# An antibody Fv against a plasmid stabilization protein

Target, a plasmid stabilization protein from Alphaproteobacteria: MQTVELSAKALKQLRSLPLVDRDVLLNKLQTFAQTGRGDVKKLKGSHFFRLRHGDWRAVFDRKDNVLFVLDIAHRRDIYK

Starting Fv: VH: EVQLVQSGAEVKKPGESLKISCKGSGYTLTSYSMHWVRQAPGQRLEWMGSILVVLGEAAYNQKFKDRFVFSLDTSVSTAYLQISSLKAEDTAVYYCARGYNGTLQYWGQGTTVTVSS VL: DIQMTQSPSSVSASVGDRVTITCSASQGISSYLNWYQQKPGKAPKLLIYHTNNLHSGVPSRFSGSGSGTDFTLTISSLQPEDFATYYCQYWTSSNITFGGGTKLEIK

The predicted pose of the binder on its target:
């Protein structure tokens, strides 16, 4: 059973989200960590994964007991 | 199973303070937002604000940013609402509720607070 | 700030009736609008989430619809246990707002 942890960058990004999106995205990450269910894809050419919530994306790494969130961005910002 | 159990009813005088507890079980308290909602007698529900441990801070409805303080004690899985300088208009039922998926899905039973001279 | 106006403020109805409750926003909102049922002396219970999704354990006679500024909760065939107060609730970027409530009473 994995726990969710966030990088300093990801925490700052989470704080900037609208209130409801903050709540829903965090809940989706926790659901994926506990059950493996969610809108998740492995990113090509890397060890990272991407979880989607509407226009928001969370990029994370999976280790034995930790789902470590590296980056959270709007899909517009990911294309930069 | 998720449960939120609140502390018992309070009868207070104006100017006093109180601290309402909301003990969570069946989930990891630190992983979800905790919300506080007030309902004065015969009135609508009012959102007071929320606290989310991962952010390390509370967000308050502007109406409630004075005299009301949210806190958490993760060692006992308990959220707190502290109200200082109580006024008669603080008479209400106070609910804690856990945020989930853009809803307030799990609610405490409510704590009735009566402030009278 | 987005204001939520619920109507009617009360309705008197009989078992078996179809009841419609509306919630109007002062400006267009997202689909993050929820409906709660509250019985006297009890905490609210979630009925409908995100406009039209039935919460687990809620009878199928409850339904929600709407978009933009206007949202509706419908009870297709009223049962004795449905007499309660109903609230809509919306999330803004920084706030949660409840409607004024609709009290559903037995005729």
């Amino acid at each position: 059973m994995q726990t969710v942890e966030l990088s300093a960058k990801a925490l700052k990004q989470l704080r900037s989200l609208p209130l409801v999106d903050r709540d829903v995205l965090l809940n989706k990450l926790q659901t994926f960590a506990q059950t493996g269910r969610g809108d998740v894809k492995k990113l090509k050419g890397s060890h990272f994964f991407r979880l989607r919530h509407g226009d928001w994306r969370a990029v994370f790494d999976r280790k034995d007991n930790v789902l470590f969130v590296l980056d959270i961005a709007h899909r517009r910002d990911i294309y930069k | 199973e998720v449960q939120l159990v609140q502390s018992g009813a309070e009868v207070k005088k104006p100017g006093e303070s109180l601290k309402i507890s909301c003990k969570g079980s069946g989930y990891t308290l630190t992983s979800y937002s905790m919300h506080w909602v007030r309902q004065a007698p015969g009135q609508r529900l009012e959102w007071m604000g929320s606290i989310l441990v991962v952010l390390g801070e509370a967000a308050y409805n502007q109406k409630f940013k004075d005299r009301f303080v949210f806190s958490l004690d993760t060692s006992v899985s308990t959220a707190y609402l502290q109200i200082s300088s109580l006024k008669a208009e603080d008479t209400a039922v106070y609910y804690c509720a856990r945020g989930y998926n853009g809803t307030l899905q799990y609610w405490g039973q409510g704590t009735t607070v009566t402030v009278s001279s | 700030d987005i204001q939520m106006t619920q109507s009617p403020s009360s309705v008197s109805a009989s078992v078996g009736d179809r009841v419609t409750i509306t919630c109007s926003a002062s400006q267009g909102i997202s689909s993050y609008l929820n409906w709660y049922q509250q019985k006297p002396g009890k905490a609210p219970k979630l009925l409908i989430y995100h406009t039209n999704n039935l919460h687990s354990g809620v009878p199928s006679r409850f339904s929600g619809s709407g978009s933009g500024t206007d949202f509706t909760l419908t009870i297709s065939s009223l049962q004795p246990e449905d007499f309660a107060t109903y609230y809509c609730q919306y999330w803004t970027s920084s706030n949660i707002t409840f409607g004024g409530g609709t009290k559903l009473e037995i005729k």

The site was largely helical, centred on target Leu14 to Gln30. Heavy-chain CDR-H2 met target Leu14, Arg15, Arg22 and Leu26, CDR-H1 and CDR-H3 faced Asp23, Asn27 and Gln30, and the light chain covered Pro18, Leu19 and Val20.

All structures and binding outcomes here came from prediction, not measurement. Numbering is sequential along each chain. Each variant was built on the best design so far, called the reference, and compared with it.

## The CDR-H3 glycines and surrounding loops

Heavy-chain Ser31Phe/Gly102Ile replaced a serine with a backbone hydrogen bond to target Gln30 and a glycine grazing Val20, Asp23 and Val24. With these mutations, predicted binding went down. No reliable pose emerged, though either bulky side chain may have crowded the helix.

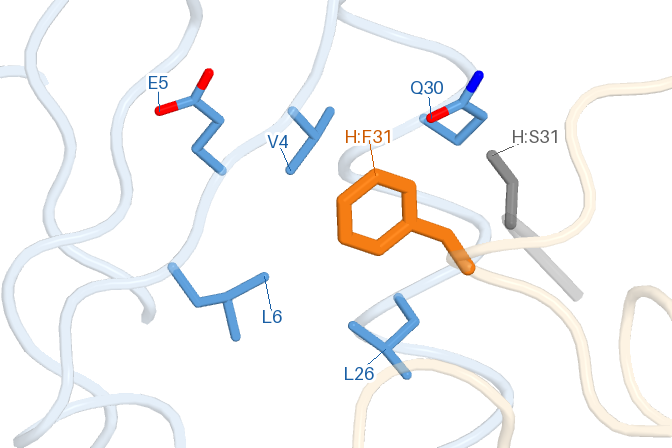
Heavy-chain Ser31Phe near target Val4, Leu6 and Gln30, with the old side chain gray, the new one orange and target residues blue. Each close-up shows one of several predicted models, with close polar atoms joined by dashes; the text goes by what most predictions agree on, which may be fewer bonds.

Heavy-chain Gly99Arg was examined with light-chain Ser93Arg. The glycine had brushed target Asp23 and Asn27, while the serine lay against Pro18 and bonded backbone to backbone with Leu19. Modelled binding was greatly diminished, and the Fv could not be placed with confidence. Arginine was plausibly too long for such close approaches.

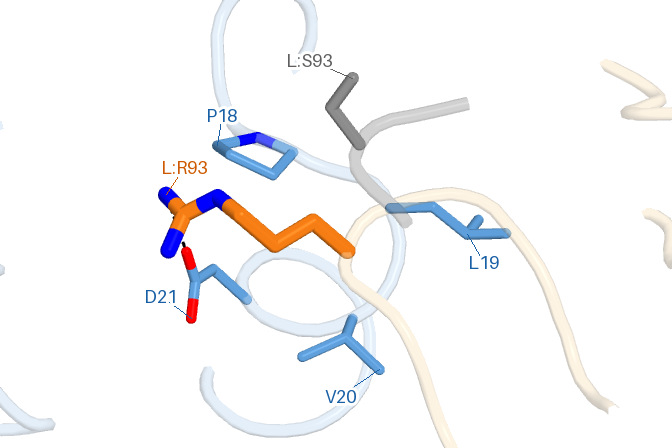
Light-chain Ser93Arg beside target Pro18, Leu19, Val20 and Asp21.

Heavy-chain Leu55Tyr/Tyr100Glu/Asn101Leu came with light-chain Ser93Gly. The leucine had nestled among target Leu14, Arg15 and Arg22, the tyrosine and asparagine met Asn27, and the serine met Pro18 and Leu19. In the prediction, the set appeared to compromise binding severely. With several contacts altered and no dependable pose, the cause stayed open.

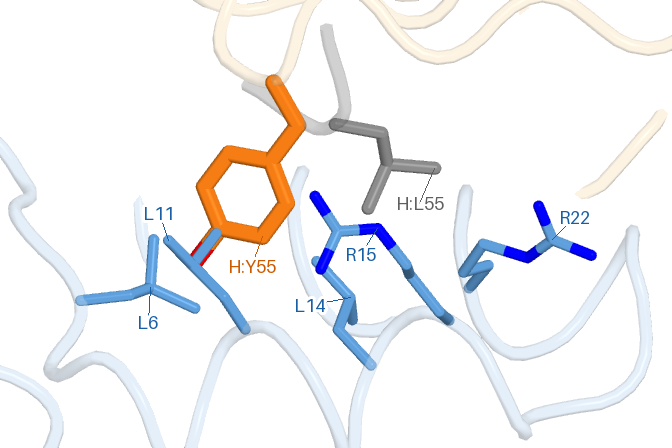
Heavy-chain Leu55Tyr, overlaid on the reference pose, near target Leu11, Leu14, Arg15 and Arg22.

Heavy-chain Gly99Ala and light-chain Ile96Met changed residues in light contact with the target, the first at Asp23 and Asn27, the second at Leu19. Predicted binding stayed about flat, and the reference was kept. Alanine retained the faint contacts, suggesting room for a methyl group, while methionine made no lasting contact. Heavy-chain Leu55 shifted from target Leu14 and Arg22 toward Leu11, and heavy-chain Leu52 picked up Arg22.

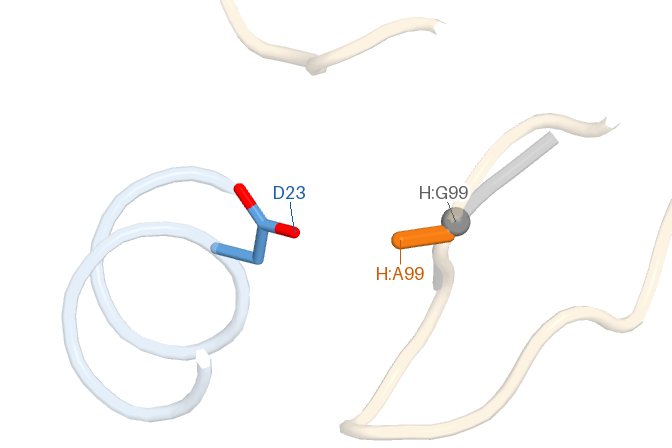
Heavy-chain Gly99Ala beside target Asp23.

Heavy-chain Glu57Tyr/Gly99Tyr/Tyr100Ser/Asn101Ile replaced the salt-bridge partner of target Arg15 and a stretch of loop facing Asn27. Computed binding was sharply diminished, leaving no trustworthy pose. Losing the charge pair and putting a ring in place of glycine could both have contributed.

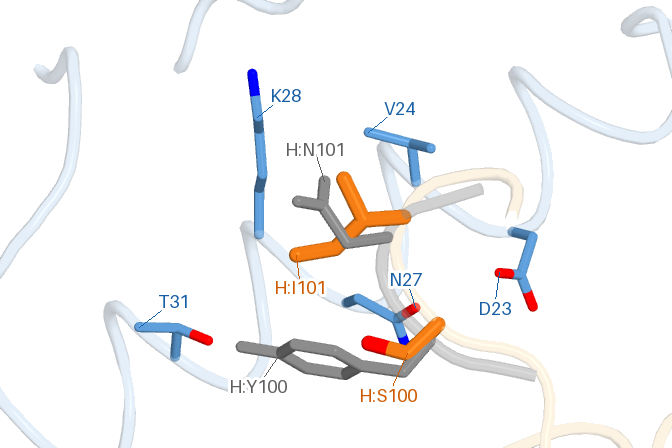
Heavy-chain Tyr100Ser/Asn101Ile, overlaid on the reference pose, near target Asp23, Val24, Asn27 and Lys28.

## Around target Leu19, Val20 and Asp23

Light-chain Trp91Asn/Ile96Phe altered a tryptophan covering target Leu19, Val20 and Asp23 and an isoleucine skimming Leu19. The pair appeared to compromise predicted binding, and the pose was uncertain. A small polar amide probably could not replace the broad indole on this hydrophobic patch.

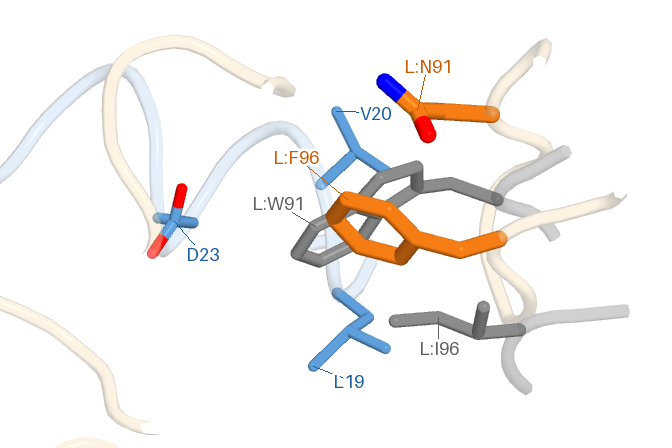
Light-chain Trp91Asn/Ile96Phe with target Leu19, Val20 and Asp23.

Heavy-chain Gly102Lys was paired with light-chain Thr92Leu. The glycine had just reached target Val20, Asp23 and Val24, and the threonine Leu19 and Val20. Expected binding went down steeply, with no settled pose. Lysine might have paired with target Asp23, but space may have mattered more than charge.

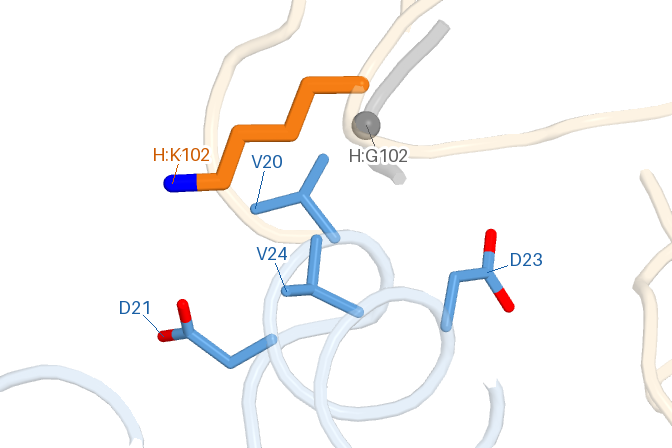
Heavy-chain Gly102Lys near target Val20, Asp21, Asp23 and Val24.

Heavy-chain Tyr32Glu/Gly102Arg changed the same glycine and a tyrosine at the edge of target Asn27 and Gln30. Modelled binding was greatly diminished. No reliable complex was available to inspect, but the result again fitted a shortage of room at the glycine.

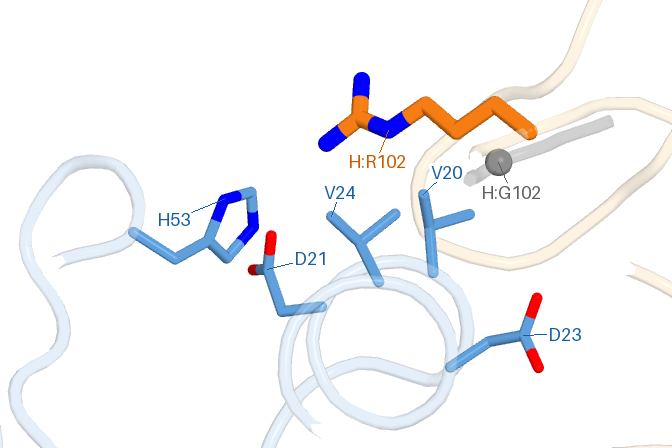
Heavy-chain Gly102Arg near target Val20, Asp23, Val24 and His53.

Heavy-chain Ser33Glu/Leu55His accompanied light-chain Tyr32Asn/Ile96Glu. In that order, the old residues had hydrogen-bonded to target Asp23, rested against Leu14, Arg15 and Arg22, covered Val20, and grazed Leu19. The combination appeared to compromise computed binding badly, and the pose was unresolved. Likely burdens included a carboxylate facing target Asp23 and polar groups over hydrophobic surface.

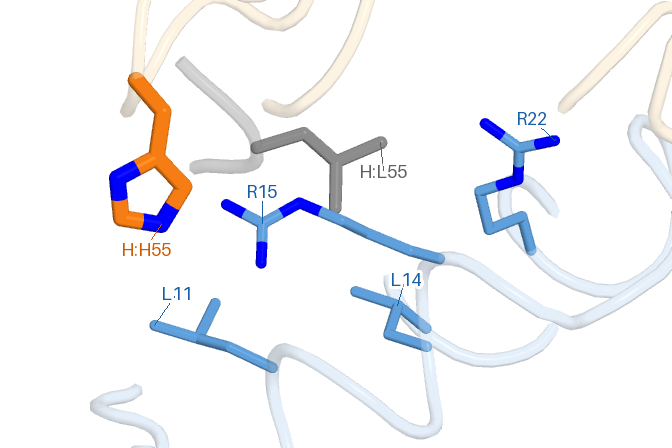
Heavy-chain Leu55His, overlaid on the reference pose, near target Leu11, Leu14, Arg15 and Arg22.

## Heavy-chain contacts near target Asn27 and Gln30

Heavy-chain Ser31Leu and light-chain His55Gln replaced the serine bonded to target Gln30 and a histidine without steady target contact. Predicted binding went up, and this variant became the reference. The leucine settled against target Val4 and Gln30, and heavy-chain Tyr32 also closed onto Gln30. Added nonpolar contact was the likeliest explanation, although the mutations were not tested separately.

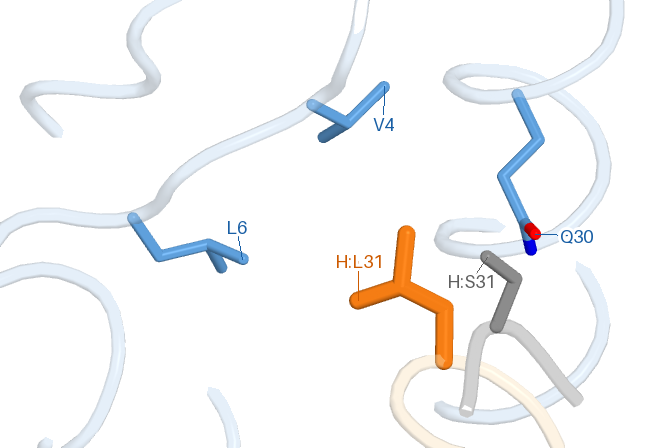
Heavy-chain Ser31Leu with target Val4, Leu6 and Gln30.

Heavy-chain Leu31Phe/Leu55Tyr put rings in place of that new leucine and the one lying on target Leu14, Arg15 and Arg22. Modelled binding was diminished. Phenylalanine kept target Gln30 but lost Val4. Tyrosine touched Leu11 and Arg15 but gave up Leu14, Arg22 and a backbone hydrogen bond to Arg15. Branched aliphatic side chains seemed to fit one or both spots better than flat rings.

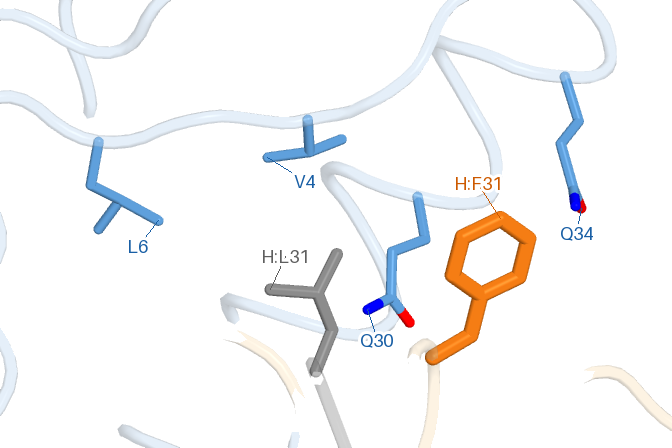
Heavy-chain Leu31Phe with target Val4, Leu6, Gln30 and Gln34.

Heavy-chain Tyr100Phe/Asn101Glu changed a tyrosine resting on target Asn27 and an asparagine that by then made backbone hydrogen bonds to Asp23 and Asn27. The pair appeared neutral in the prediction and was not retained. Both new residues touched Asn27, and glutamate formed a salt bridge with target Lys28, but heavy-chain Leu55 lost its hydrogen bond to target Arg15. Gains and losses may have cancelled.

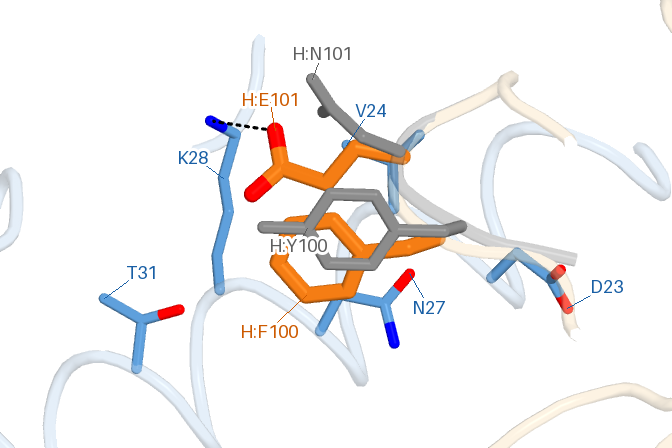
Heavy-chain Tyr100Phe/Asn101Glu near target Asp23, Asn27 and Lys28.

Heavy-chain Glu57Asp/Tyr100Asn shortened the acid paired with target Arg15 and removed the ring from Asn27. Expected binding went up, and both mutations entered the reference. Aspartate kept the salt bridge, asparagine only brushed target Asp23 and Asn27, and light-chain Tyr32 reached target Val24. Smaller side chains may have allowed closer seating, though the contacts gave no clear explanation.

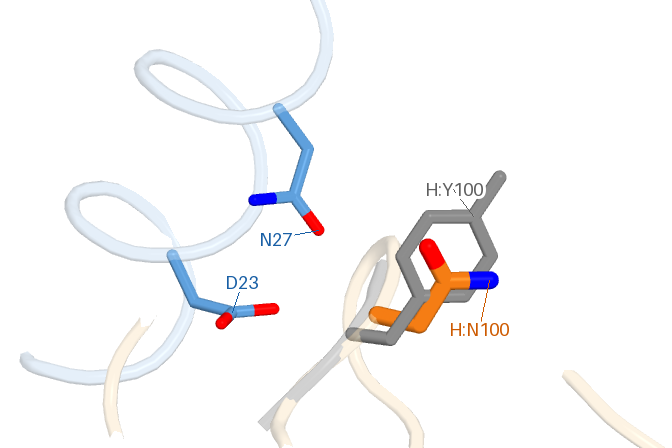
Heavy-chain Tyr100Asn beside target Asp23 and Asn27.

Heavy-chain Asp57Glu/Gly99Asp/Gly102Glu was examined with light-chain Ser94Asn. The aspartate had paired with target Arg15, the first glycine skirted Asp23 and Asn27, the second now made a backbone hydrogen bond to Asp23, and the serine grazed Leu19. Computed binding was severely diminished, with no credible pose. Acids replacing the glycines probably brought both crowding and repulsion from target Asp23.

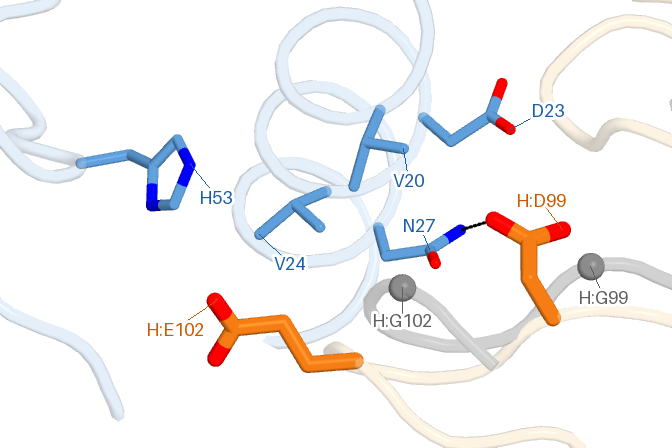
Heavy-chain Gly99Asp/Gly102Glu near target Val20, Asp23, Val24 and Asn27.

## CDR-H2, the light-chain loops and the rim

Heavy-chain Leu55Asp and light-chain Trp91Asp replaced a leucine contacting target Leu11, Leu14, Arg15 and Arg22 and the tryptophan over Leu19, Val20 and Asp23. They appeared to compromise predicted binding heavily, and no firm pose was found. Burying carboxylates against nonpolar surface presumably cost more than the nearby arginines could repay.

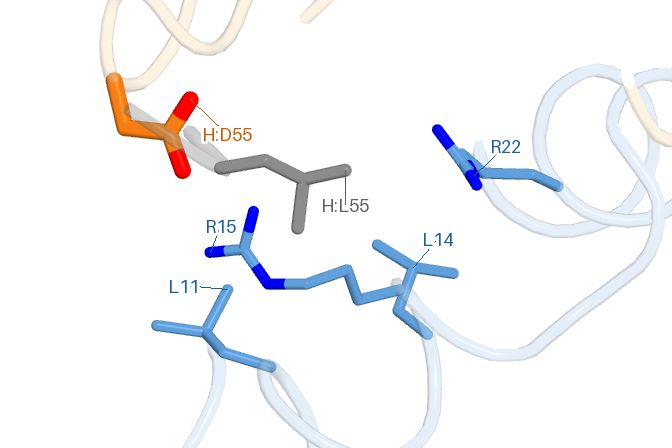
Heavy-chain Leu55Asp, overlaid on the reference pose, near target Leu11, Leu14, Arg15 and Arg22.

Heavy-chain Leu52Pro came with light-chain Tyr32Lys. The leucine had leaned on target Arg22 and Leu26, the tyrosine on Val20 and Val24. Modelled binding went far down, and the placement was unreliable. Proline may have distorted CDR-H2, while lysine would cover the valines poorly.

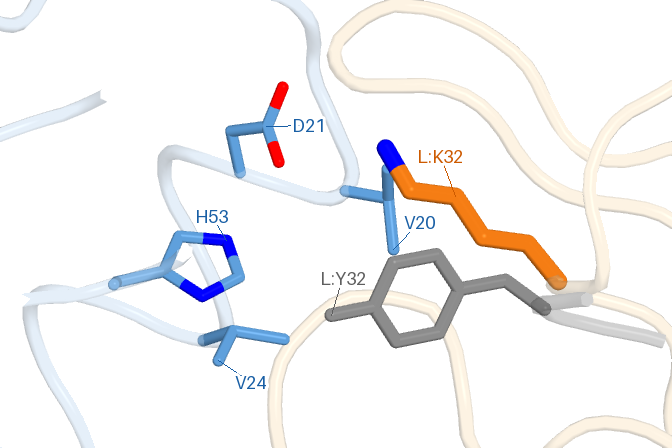
Light-chain Tyr32Lys, overlaid on the reference pose, near target Val20, Asp21, Val24 and His53.

Heavy-chain Leu29Phe and light-chain Thr92Ser changed a leucine without persistent target contact and a threonine skimming target Leu19 and Val20. Predicted binding was enhanced, making this the reference. Contacts at both positions were unchanged, while heavy-chain Leu52 gained target Leu14 and heavy-chain Leu31 lost target Val4. The loops may have shifted subtly, but the contacts alone did not explain the gain.

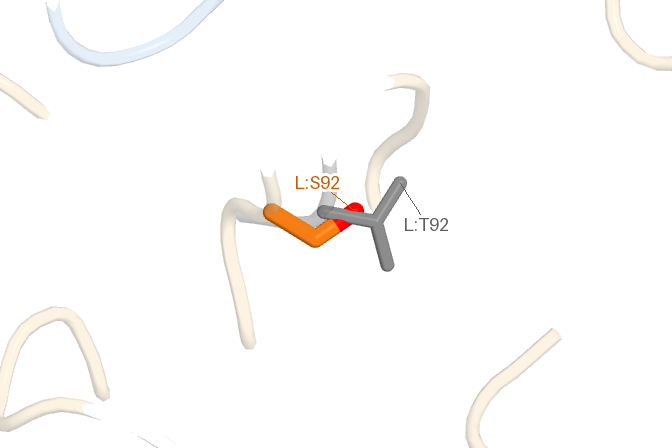
Light-chain Thr92Ser, with no target residue near enough to be drawn.

Heavy-chain Val54Ile/Gly56Asn was combined with light-chain Ser31Lys/Thr51Ile. Only the valine had steadily touched the target, at Leu11. The set appeared to boost computed binding and was carried forward. Heavy-chain Ile54 stayed on target Leu11, and the other new residues made no steady contact. Heavy-chain Asp57 added a salt bridge to target Arg22, while heavy-chain Trp47 and Asn101 lost their packing against Leu19 and Asn27, respectively. The extra charge pair and larger aliphatic side chain may have helped, but no single mutation could be credited.

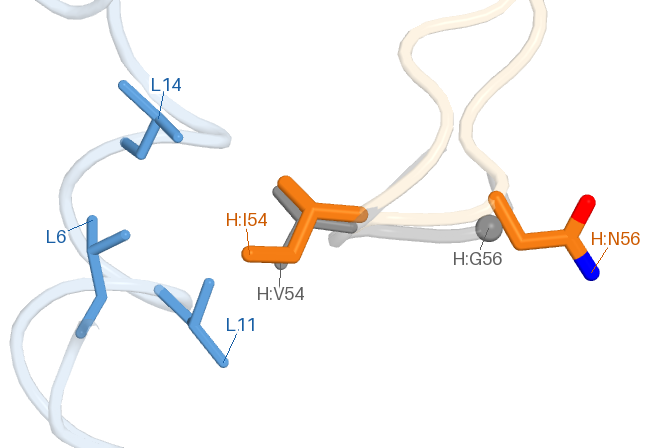
Heavy-chain Val54Ile/Gly56Asn near target Leu6, Leu11 and Leu14.

## The whole interface

That last variant was the best overall and was predicted to bind far better than the starting Fv. It carried heavy-chain Leu29Phe/Ser31Leu/Val54Ile/Gly56Asn/Glu57Asp/Tyr100Asn and light-chain Ser31Lys/Thr51Ile/His55Gln/Thr92Ser.

Final Fv: VH: EVQLVQSGAEVKKPGESLKISCKGSGYTFTLYSMHWVRQAPGQRLEWMGSILVILNDAAYNQKFKDRFVFSLDTSVSTAYLQISSLKAEDTAVYYCARGNNGTLQYWGQGTTVTVSS VL: DIQMTQSPSSVSASVGDRVTITCSASQGISKYLNWYQQKPGKAPKLLIYHINNLQSGVPSRFSGSGSGTDFTLTISSLQPEDFATYYCQYWSSSNITFGGGTKLEIK

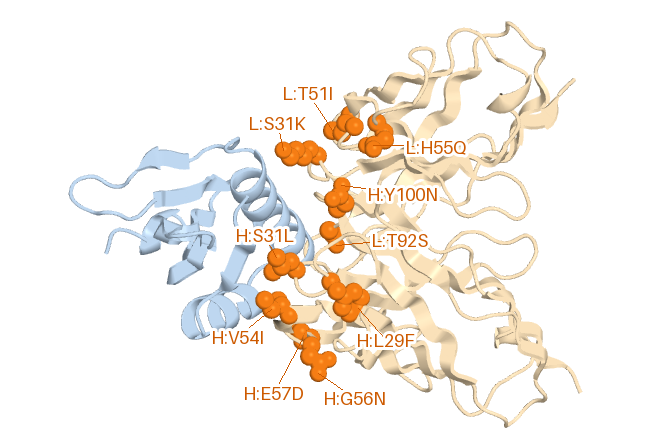
The final complex, with the target pale blue, the binder pale orange and side chains that differ from the start as orange spheres.

The predictions favored hydrophobic contacts flanking a close polar fit at target Asp23. In CDR-H2, that meant aliphatic side chains at heavy-chain 52, 54 and 55 against target Leu11, Leu14 and Leu26, with an acid at heavy-chain 57 for Arg15 and Arg22. Aromatic light-chain Tyr32 and Trp91 covered the surface around target Val20, while small light-chain Ser93 met the backbone of Leu19.

Opposite target Asp23 and Asn27, the favored CDR-H3 was compact and able to make backbone hydrogen bonds, with glycine at heavy-chain 102, glycine or alanine at 99, and no need for a ring at 100. Near target Gln30, variants with leucine at heavy-chain 31 fared better than those with phenylalanine.

Because mutations always came in groups, these preferences remain inferences. The predictions argued most consistently against bulky or charged replacements for the CDR-H3 glycines, acids crowding target Asp23, and polar substitutes for heavy-chain Leu55 or the light-chain aromatics.